# Reshaping a nanobody against a 2'-5' RNA ligase

The surface this nanobody covers is a patch of strands and loops, with a helix at its edge, on the 2'-5' RNA ligase of Brachybacterium sp. UMB0905. Aromatic, aliphatic, polar and acidic side chains sit close together there.

Target sequence: MMESGDQLTETVLLLAVPAAEPVVRQHRRELDRSAADGIPAHLTVVYPFKPLEEISEADHERLARIGREHVCLHVEGIRTAWFGDQVLFVEVKAPEEVHALTLDVASAFPEHPPYSGDVPLAQIVPHLTVGAGAPVAALRTAARAVDGALPFSQEVRAMELWAGPPVEGRAQPARWSRVRSYALGS

Starting nanobody: QVQLQESGGGTVQPGGSLKLSCSAAPESRARAFAIGWFRQAPGQEREFVAGIIRVIGFTYYADSVKGRFTISRDNAMNAVYLQMNSVKAEDTAVYYCAASLENGDLTEPEGYDYWGQGTQVTVSS

All structures and binding effects here come from computation rather than experiment. Numbering is sequential along each chain, not by an antibody scheme. Each mutant is compared with the parent sequence, the best design up to that point.

## A to N at position 30, F to Y at 58, Y to R at 60

Q: What do more polar residues do in CDR1 and CDR2?

A: The mutant is a far poorer predicted binder. In the parent, A30 grazes target Q123, F58 rests against target Q86, V87 and A132, and Y60 leans on Q86. The mutant has no reliable placement, so no single change can be blamed.

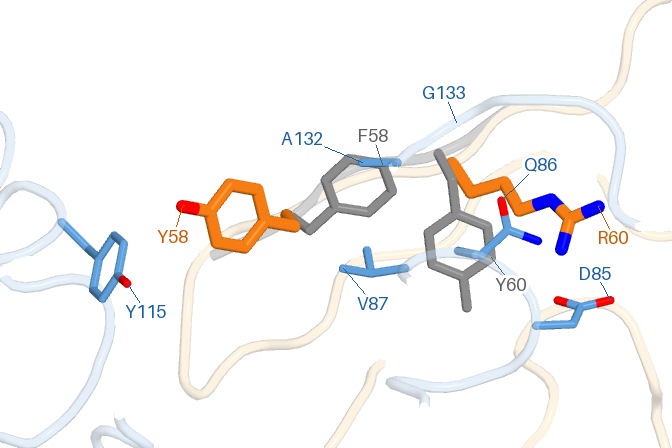
F to Y at position 58 and Y to R at 60, overlaid on the parent's pose near Q86, V87 and A132, with old side chains gray, new ones orange and target residues blue. Here and below, any dashes link polar atoms that lie close in one sampled model; the text follows the consensus of the predictions, so the two can differ.

## G to L at position 57, N to Y at 103

Q: How do larger residues fare in CDR2 and CDR3?

A: They are predicted to weaken binding greatly. G57 has no lasting contact, but N103 hydrogen-bonds to the backbone of target W82 and G84. Tyrosine may be unable to replace that amide, though the mutant's pose is too uncertain to tell.

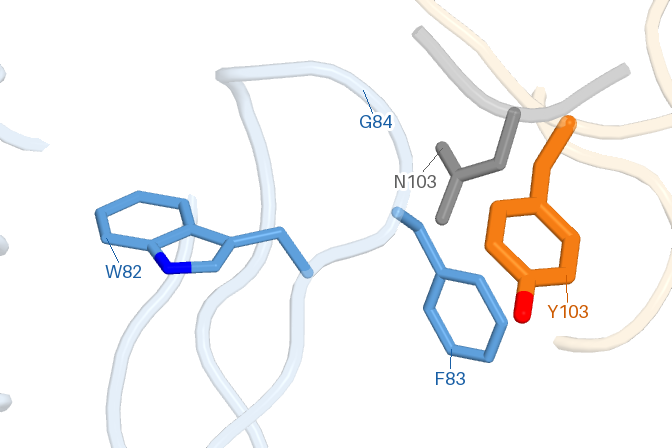
N to Y at position 103, beside target W82, F83 and G84.

## L to E at position 106

Q: What happens with an acid here in CDR3?

A: The modelled interaction gets much weaker. Leucine lies against target G84, which glutamate hardly reaches. The new charge may also be unwelcome near target D85.

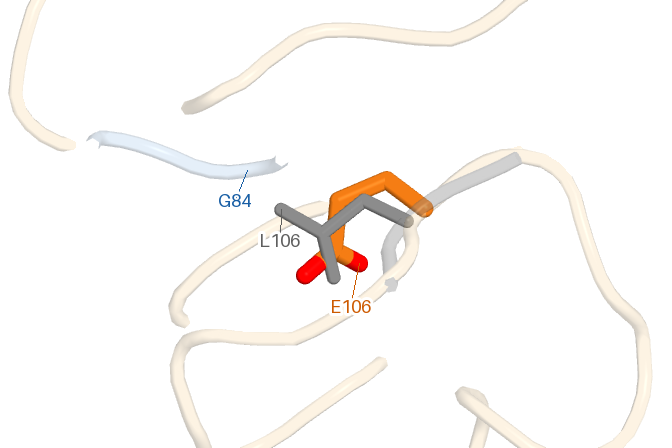
L to E at position 106, beside target G84.

## F to L at position 58, G to Y at 104, L to T at 106

Q: What comes of redistributing bulk across CDR2 and CDR3?

A: This mutant ranks far lower, with no dependable pose. It alters F58's packing and L106's contact with target G84, and puts a ring where G104 skims target G84 and D85. Any of these could contribute.

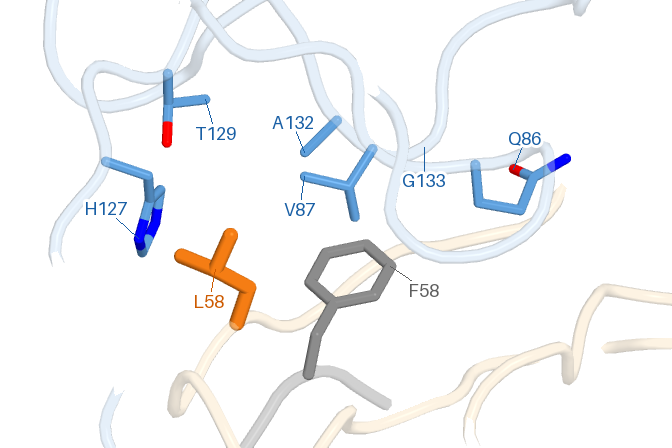
F to L at position 58, near target Q86, V87 and A132.

## D to S at position 105

Q: What does a neutral residue do here in CDR3?

A: It is predicted to strengthen binding. The binder's D105 sits near target D85, acid facing acid. Serine only brushes D85, so the gain probably comes from relieving repulsion. The mutant becomes the parent sequence.

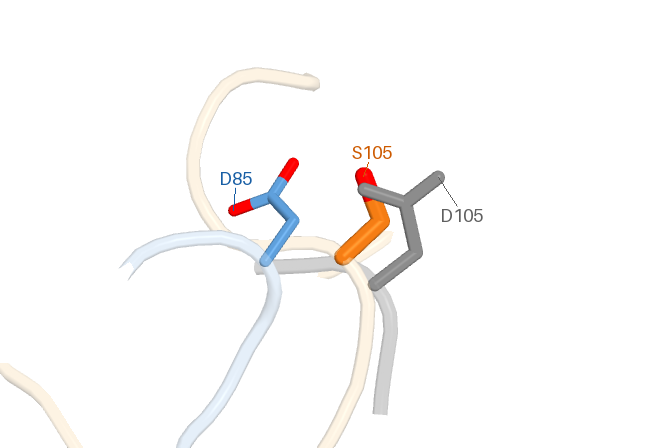
D to S at position 105, beside target D85.

## F to N at position 58

Q: How does an amide compare with this CDR2 ring?

A: The mutant is predicted to bind worse. Asparagine keeps target V87 but gives up Q86 and A132. Nearby, binder I53 loses target Q86 and binder I56 loses target H127, suggesting that the ring helps seat the whole loop.

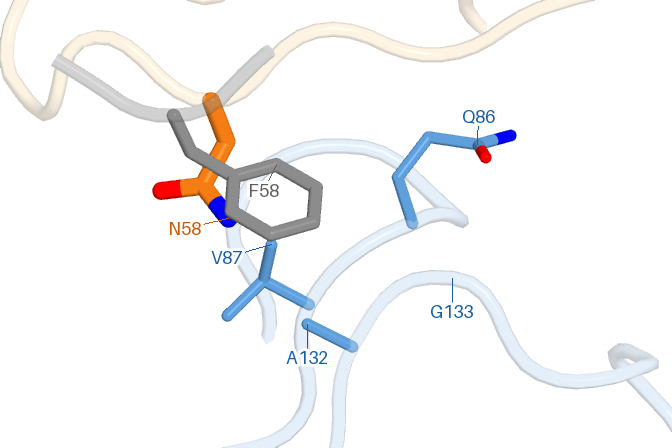
F to N at position 58, near target Q86, V87 and A132.

## V to R at position 55, I to V at 56, S to G at 105

Q: What follows from adding a charge and trimming two side chains?

A: The mutant ranks much lower. R55 abandons valine's contact with target F83 and merely skims target Y115, V119 and Q123. V56 keeps F83 but loses target V87 and H127, while position 105 still grazes D85. Thinner hydrophobic packing is a plausible cause, although binder F58 gains target G133.

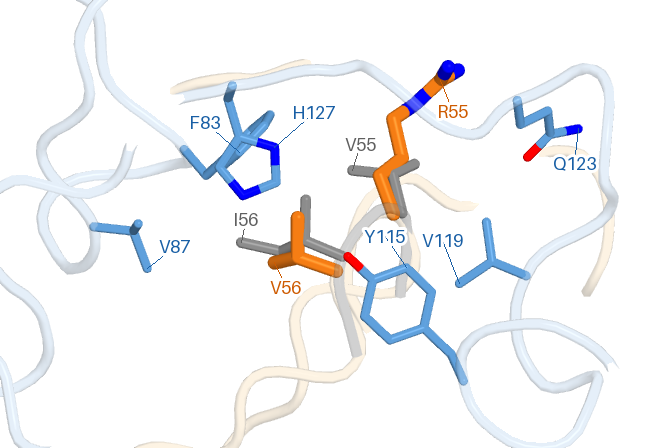
V to R at position 55 and I to V at 56, near target F83, V87 and Y115.

## R to F at position 29, R to L at 54

Q: What if arginines in CDR1 and CDR2 turn hydrophobic?

A: The result is a better predicted binder, and the new parent sequence. F29 drops arginine's faint contact with target D118, and L54 trades a hydrogen bond to target Q123 for a light touch on V119. Binder I56 also loses target H127. These contacts do not explain the gain.

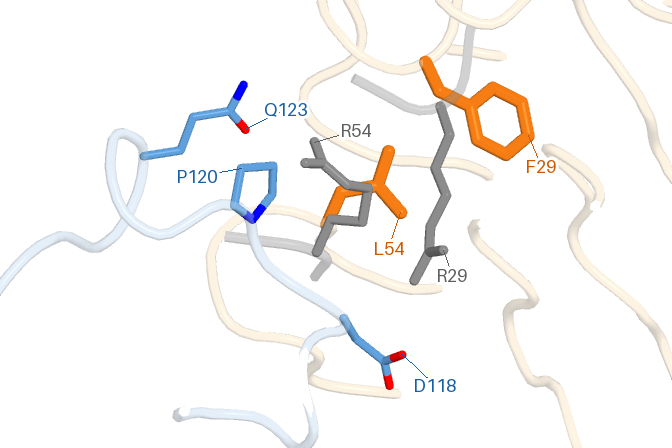
R to F at position 29 and R to L at 54, near target D118, P120 and Q123.

## F to G at position 58, Y to G at 60, S to L at 105

Q: How does the nanobody fare with glycines in CDR2 and another leucine in CDR3?

A: It is predicted to bind far worse, and its position becomes uncertain. The glycines remove the rings covering target Q86, V87 and A132, a likely cost, though leucine beside target D85 may also matter.

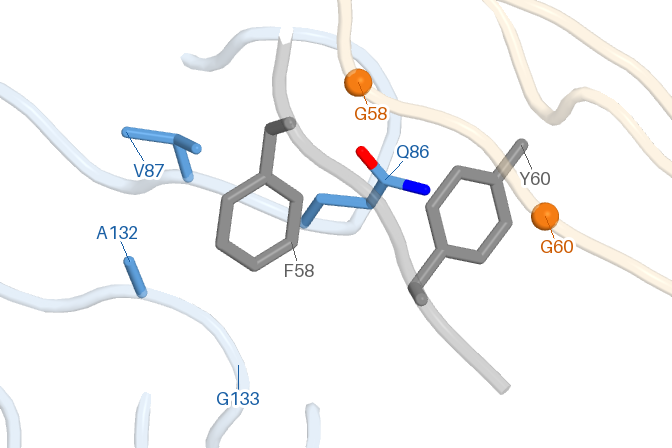
F to G at position 58 and Y to G at 60, near target Q86, V87 and A132.

## V to D at position 55

Q: What does an acid do here in CDR2?

A: It weakens the modelled interaction sharply. Valine lies on target F83, whereas aspartate contacts target V125 instead, and framework N75 picks up target P120. A charge is costly to bury, so this spot probably prefers a nonpolar side chain.

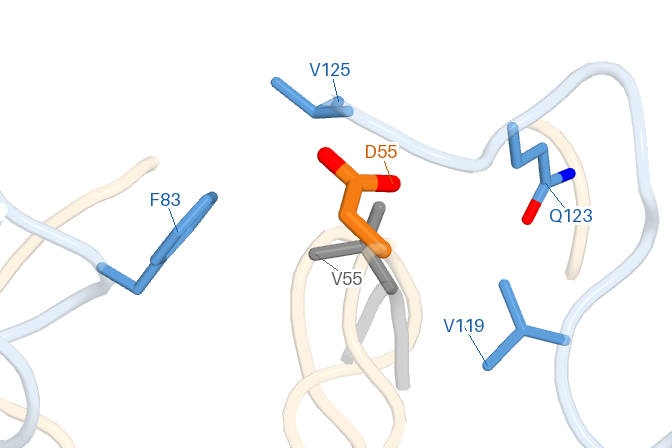
V to D at position 55, near target F83 and V125.

## A to S at position 30, I to L at 53, G to S at 57

Q: What is the effect of new serines and a reshaped aliphatic residue?

A: The modelled interaction gets stronger, and this becomes the parent sequence. Position 30 goes from grazing target Q123 to hydrogen-bonding with it through the backbone. L53 keeps target F83 but releases Q86, and S57 extends glycine's light contact with target V119 to Y115 and D118. Binder S105 now hydrogen-bonds to target D85. The new bonds may help, but no change can be singled out.

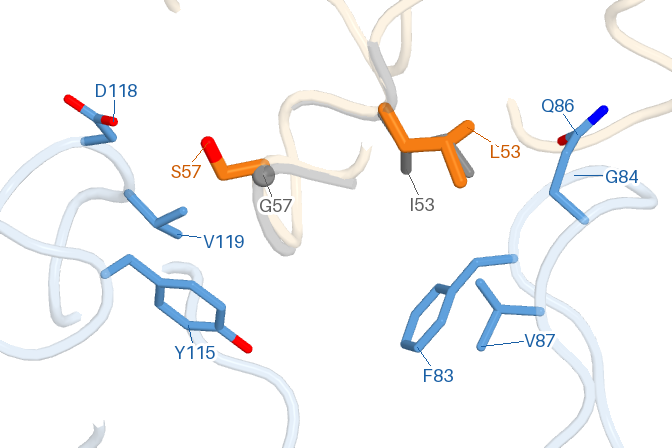
I to L at position 53 and G to S at 57, near target F83, Y115 and V119.

## L to V at position 53, Y to T at 60

Q: How do shorter CDR2 side chains compare?

A: They are predicted to weaken binding. V53 only just reaches target F83, and T60 only just reaches target Q86, where the longer residues fit snugly. Binder F33 gains target G84, apparently too little to compensate.

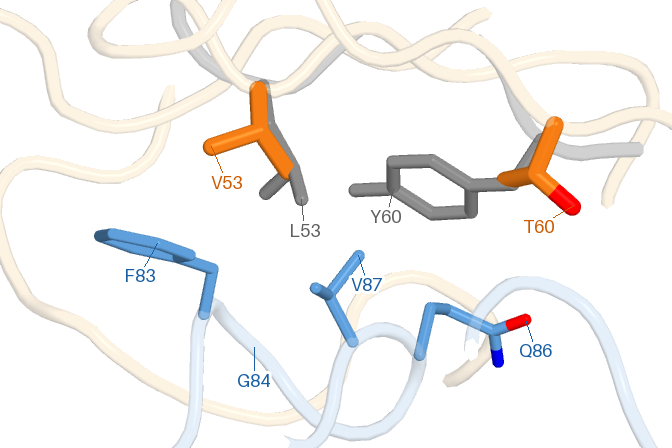
L to V at position 53 and Y to T at 60, near target F83 and Q86.

## R to S at position 31, I to V at 35

Q: What do these smaller CDR1 residues do?

A: Predicted binding is essentially unchanged, and the parent stays. Neither position makes a persistent target contact before or after, which fits the result.

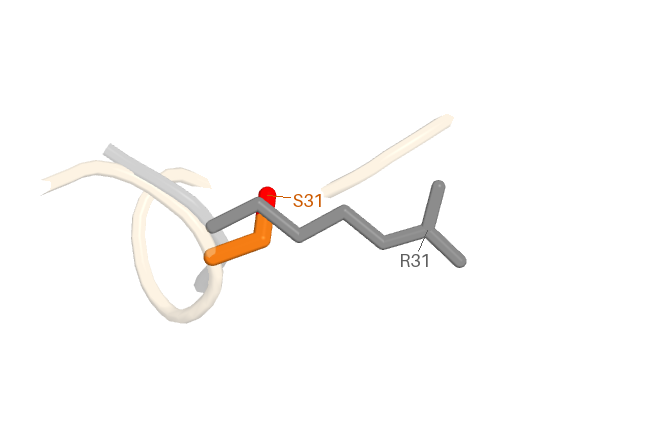
R to S at position 31, with no target residue close enough to draw.

## S to Y at position 30, I to W at 56

Q: What happens with large aromatics in CDR1 and CDR2?

A: The mutant is a much poorer predicted binder. In the parent, S30 bonds to target Q123 and I56 nestles against target F83, V87 and Y115. Either ring might crowd its site, but no trustworthy pose emerges to show it.

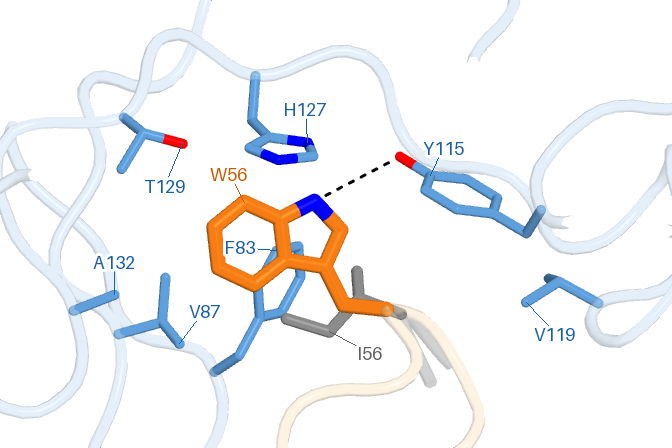
I to W at position 56, near target F83, V87 and Y115.

## S to R at position 57

Q: What does a long, positive side chain do here in CDR2?

A: The mutant ranks lower. Serine lightly touches target Y115, D118 and V119. Arginine packs against Y115 and D118, forms a salt bridge with D118, and hydrogen-bonds to target S116 and the Y115 backbone. The richer contacts do not account for the drop, though desolvating and immobilizing arginine may cost more than they return.

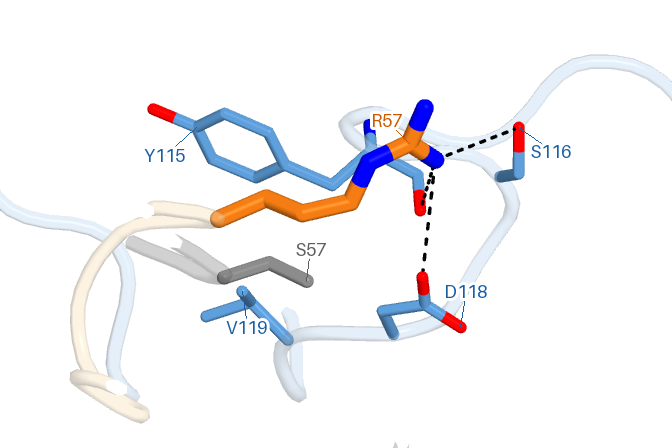
S to R at position 57, near target Y115, S116 and D118.

## S to M at position 30, L to R at 53

Q: How do longer side chains fare at these CDR1 and CDR2 positions?

A: The mutant is predicted to bind much worse and cannot be placed reliably. Methionine replaces the serine bonded to target Q123, and arginine brings charge to where leucine meets target F83. Either could be responsible.

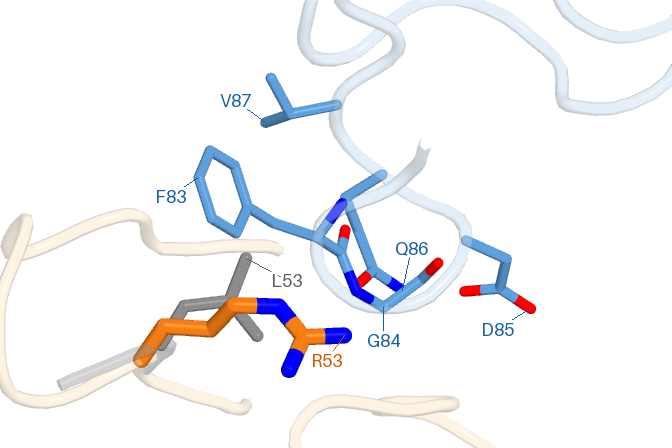
L to R at position 53, overlaid on the parent's pose near target F83 and Q86.

## Y to R at position 60, S to P at 105

Q: What comes of arginine in CDR2 and proline in CDR3?

A: The mutant ranks about level with the parent, which is kept. R60 swaps packing on target Q86 for a hydrogen bond to it, P105 gives up serine's bond to target D85, and binder F58 gains target G133. Gains and losses may cancel. Arginine at 60, also present in the first mutant, is tolerated in this setting.

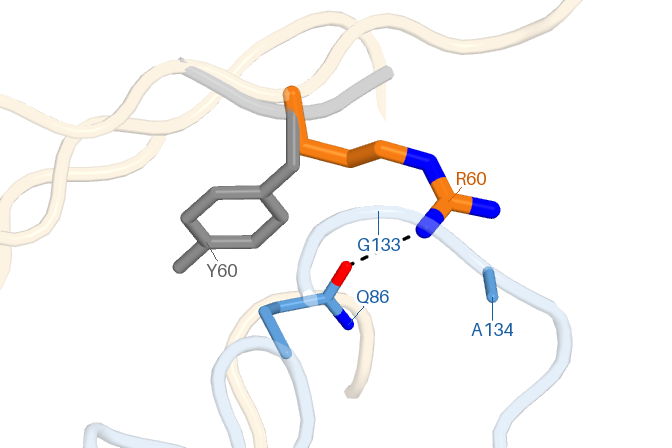
Y to R at position 60, near target Q86, G133 and A134.

## F to V at position 58, N to K at 103

Q: What do valine in CDR2 and lysine in CDR3 do together?

A: They are predicted to weaken binding greatly. V58 holds target V87 but loses Q86 and A132, and K103 bonds to the backbone of target W82 but no longer G84. New contacts from binder F33 to target G84 and binder S57 to target D118 do not appear to make up for this.

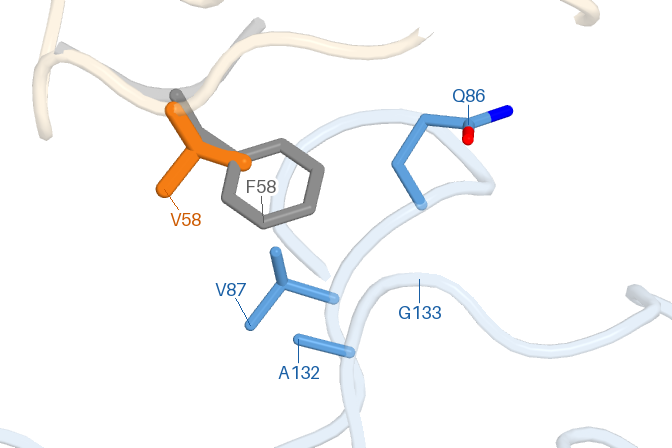
F to V at position 58, near target Q86, V87 and A132.

## The final design and what the target wants

Final nanobody: QVQLQESGGGTVQPGGSLKLSCSAAPESFSRAFAIGWFRQAPGQEREFVAGILLVISFTYYADSVKGRFTISRDNAMNAVYLQMNSVKAEDTAVYYCAASLENGSLTEPEGYDYWGQGTQVTVSS

The best design carries R to F at position 29, A to S at 30, I to L at 53, R to L at 54, G to S at 57 and D to S at 105. It is a far better predicted binder than the start, with a confidently modelled interface.

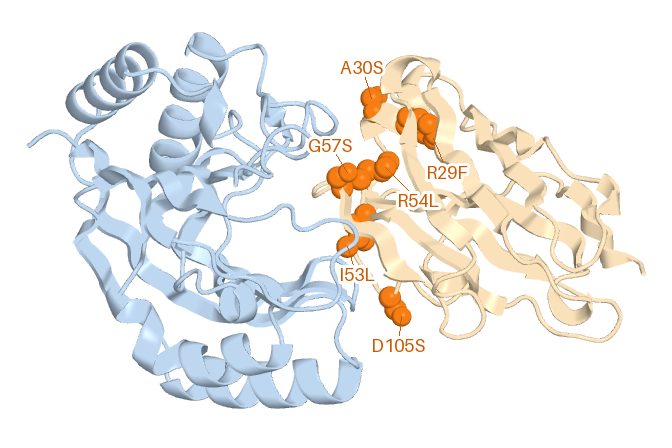
The final complex, with the target pale blue, the binder pale orange and side chains that differ from the start as orange spheres.

The predictions favor a hydrophobic cluster on target F83, built from binder F33, L53, V55 and I56, with I56 also reaching target V87 and Y115. They favor phenylalanine at 58 across target Q86, V87 and A132, leucine over glutamate at 106, and a long side chain at 60 to reach Q86.

Around that core, they favor compact polar residues: N103 for the target's W82 and G84 backbone, a neutral S105 facing target D85, S30 beside target Q123, and serine over arginine at 57. Framework R73 and N75 bond to the backbone of target D118, though neither is varied here.

The models argue against acids at binder positions 55, 105 and 106, and against shrinking F58. Charge facing target F83, bulk at 30 or 56, and replacements for N103 also look risky, although much of that evidence comes from combined changes.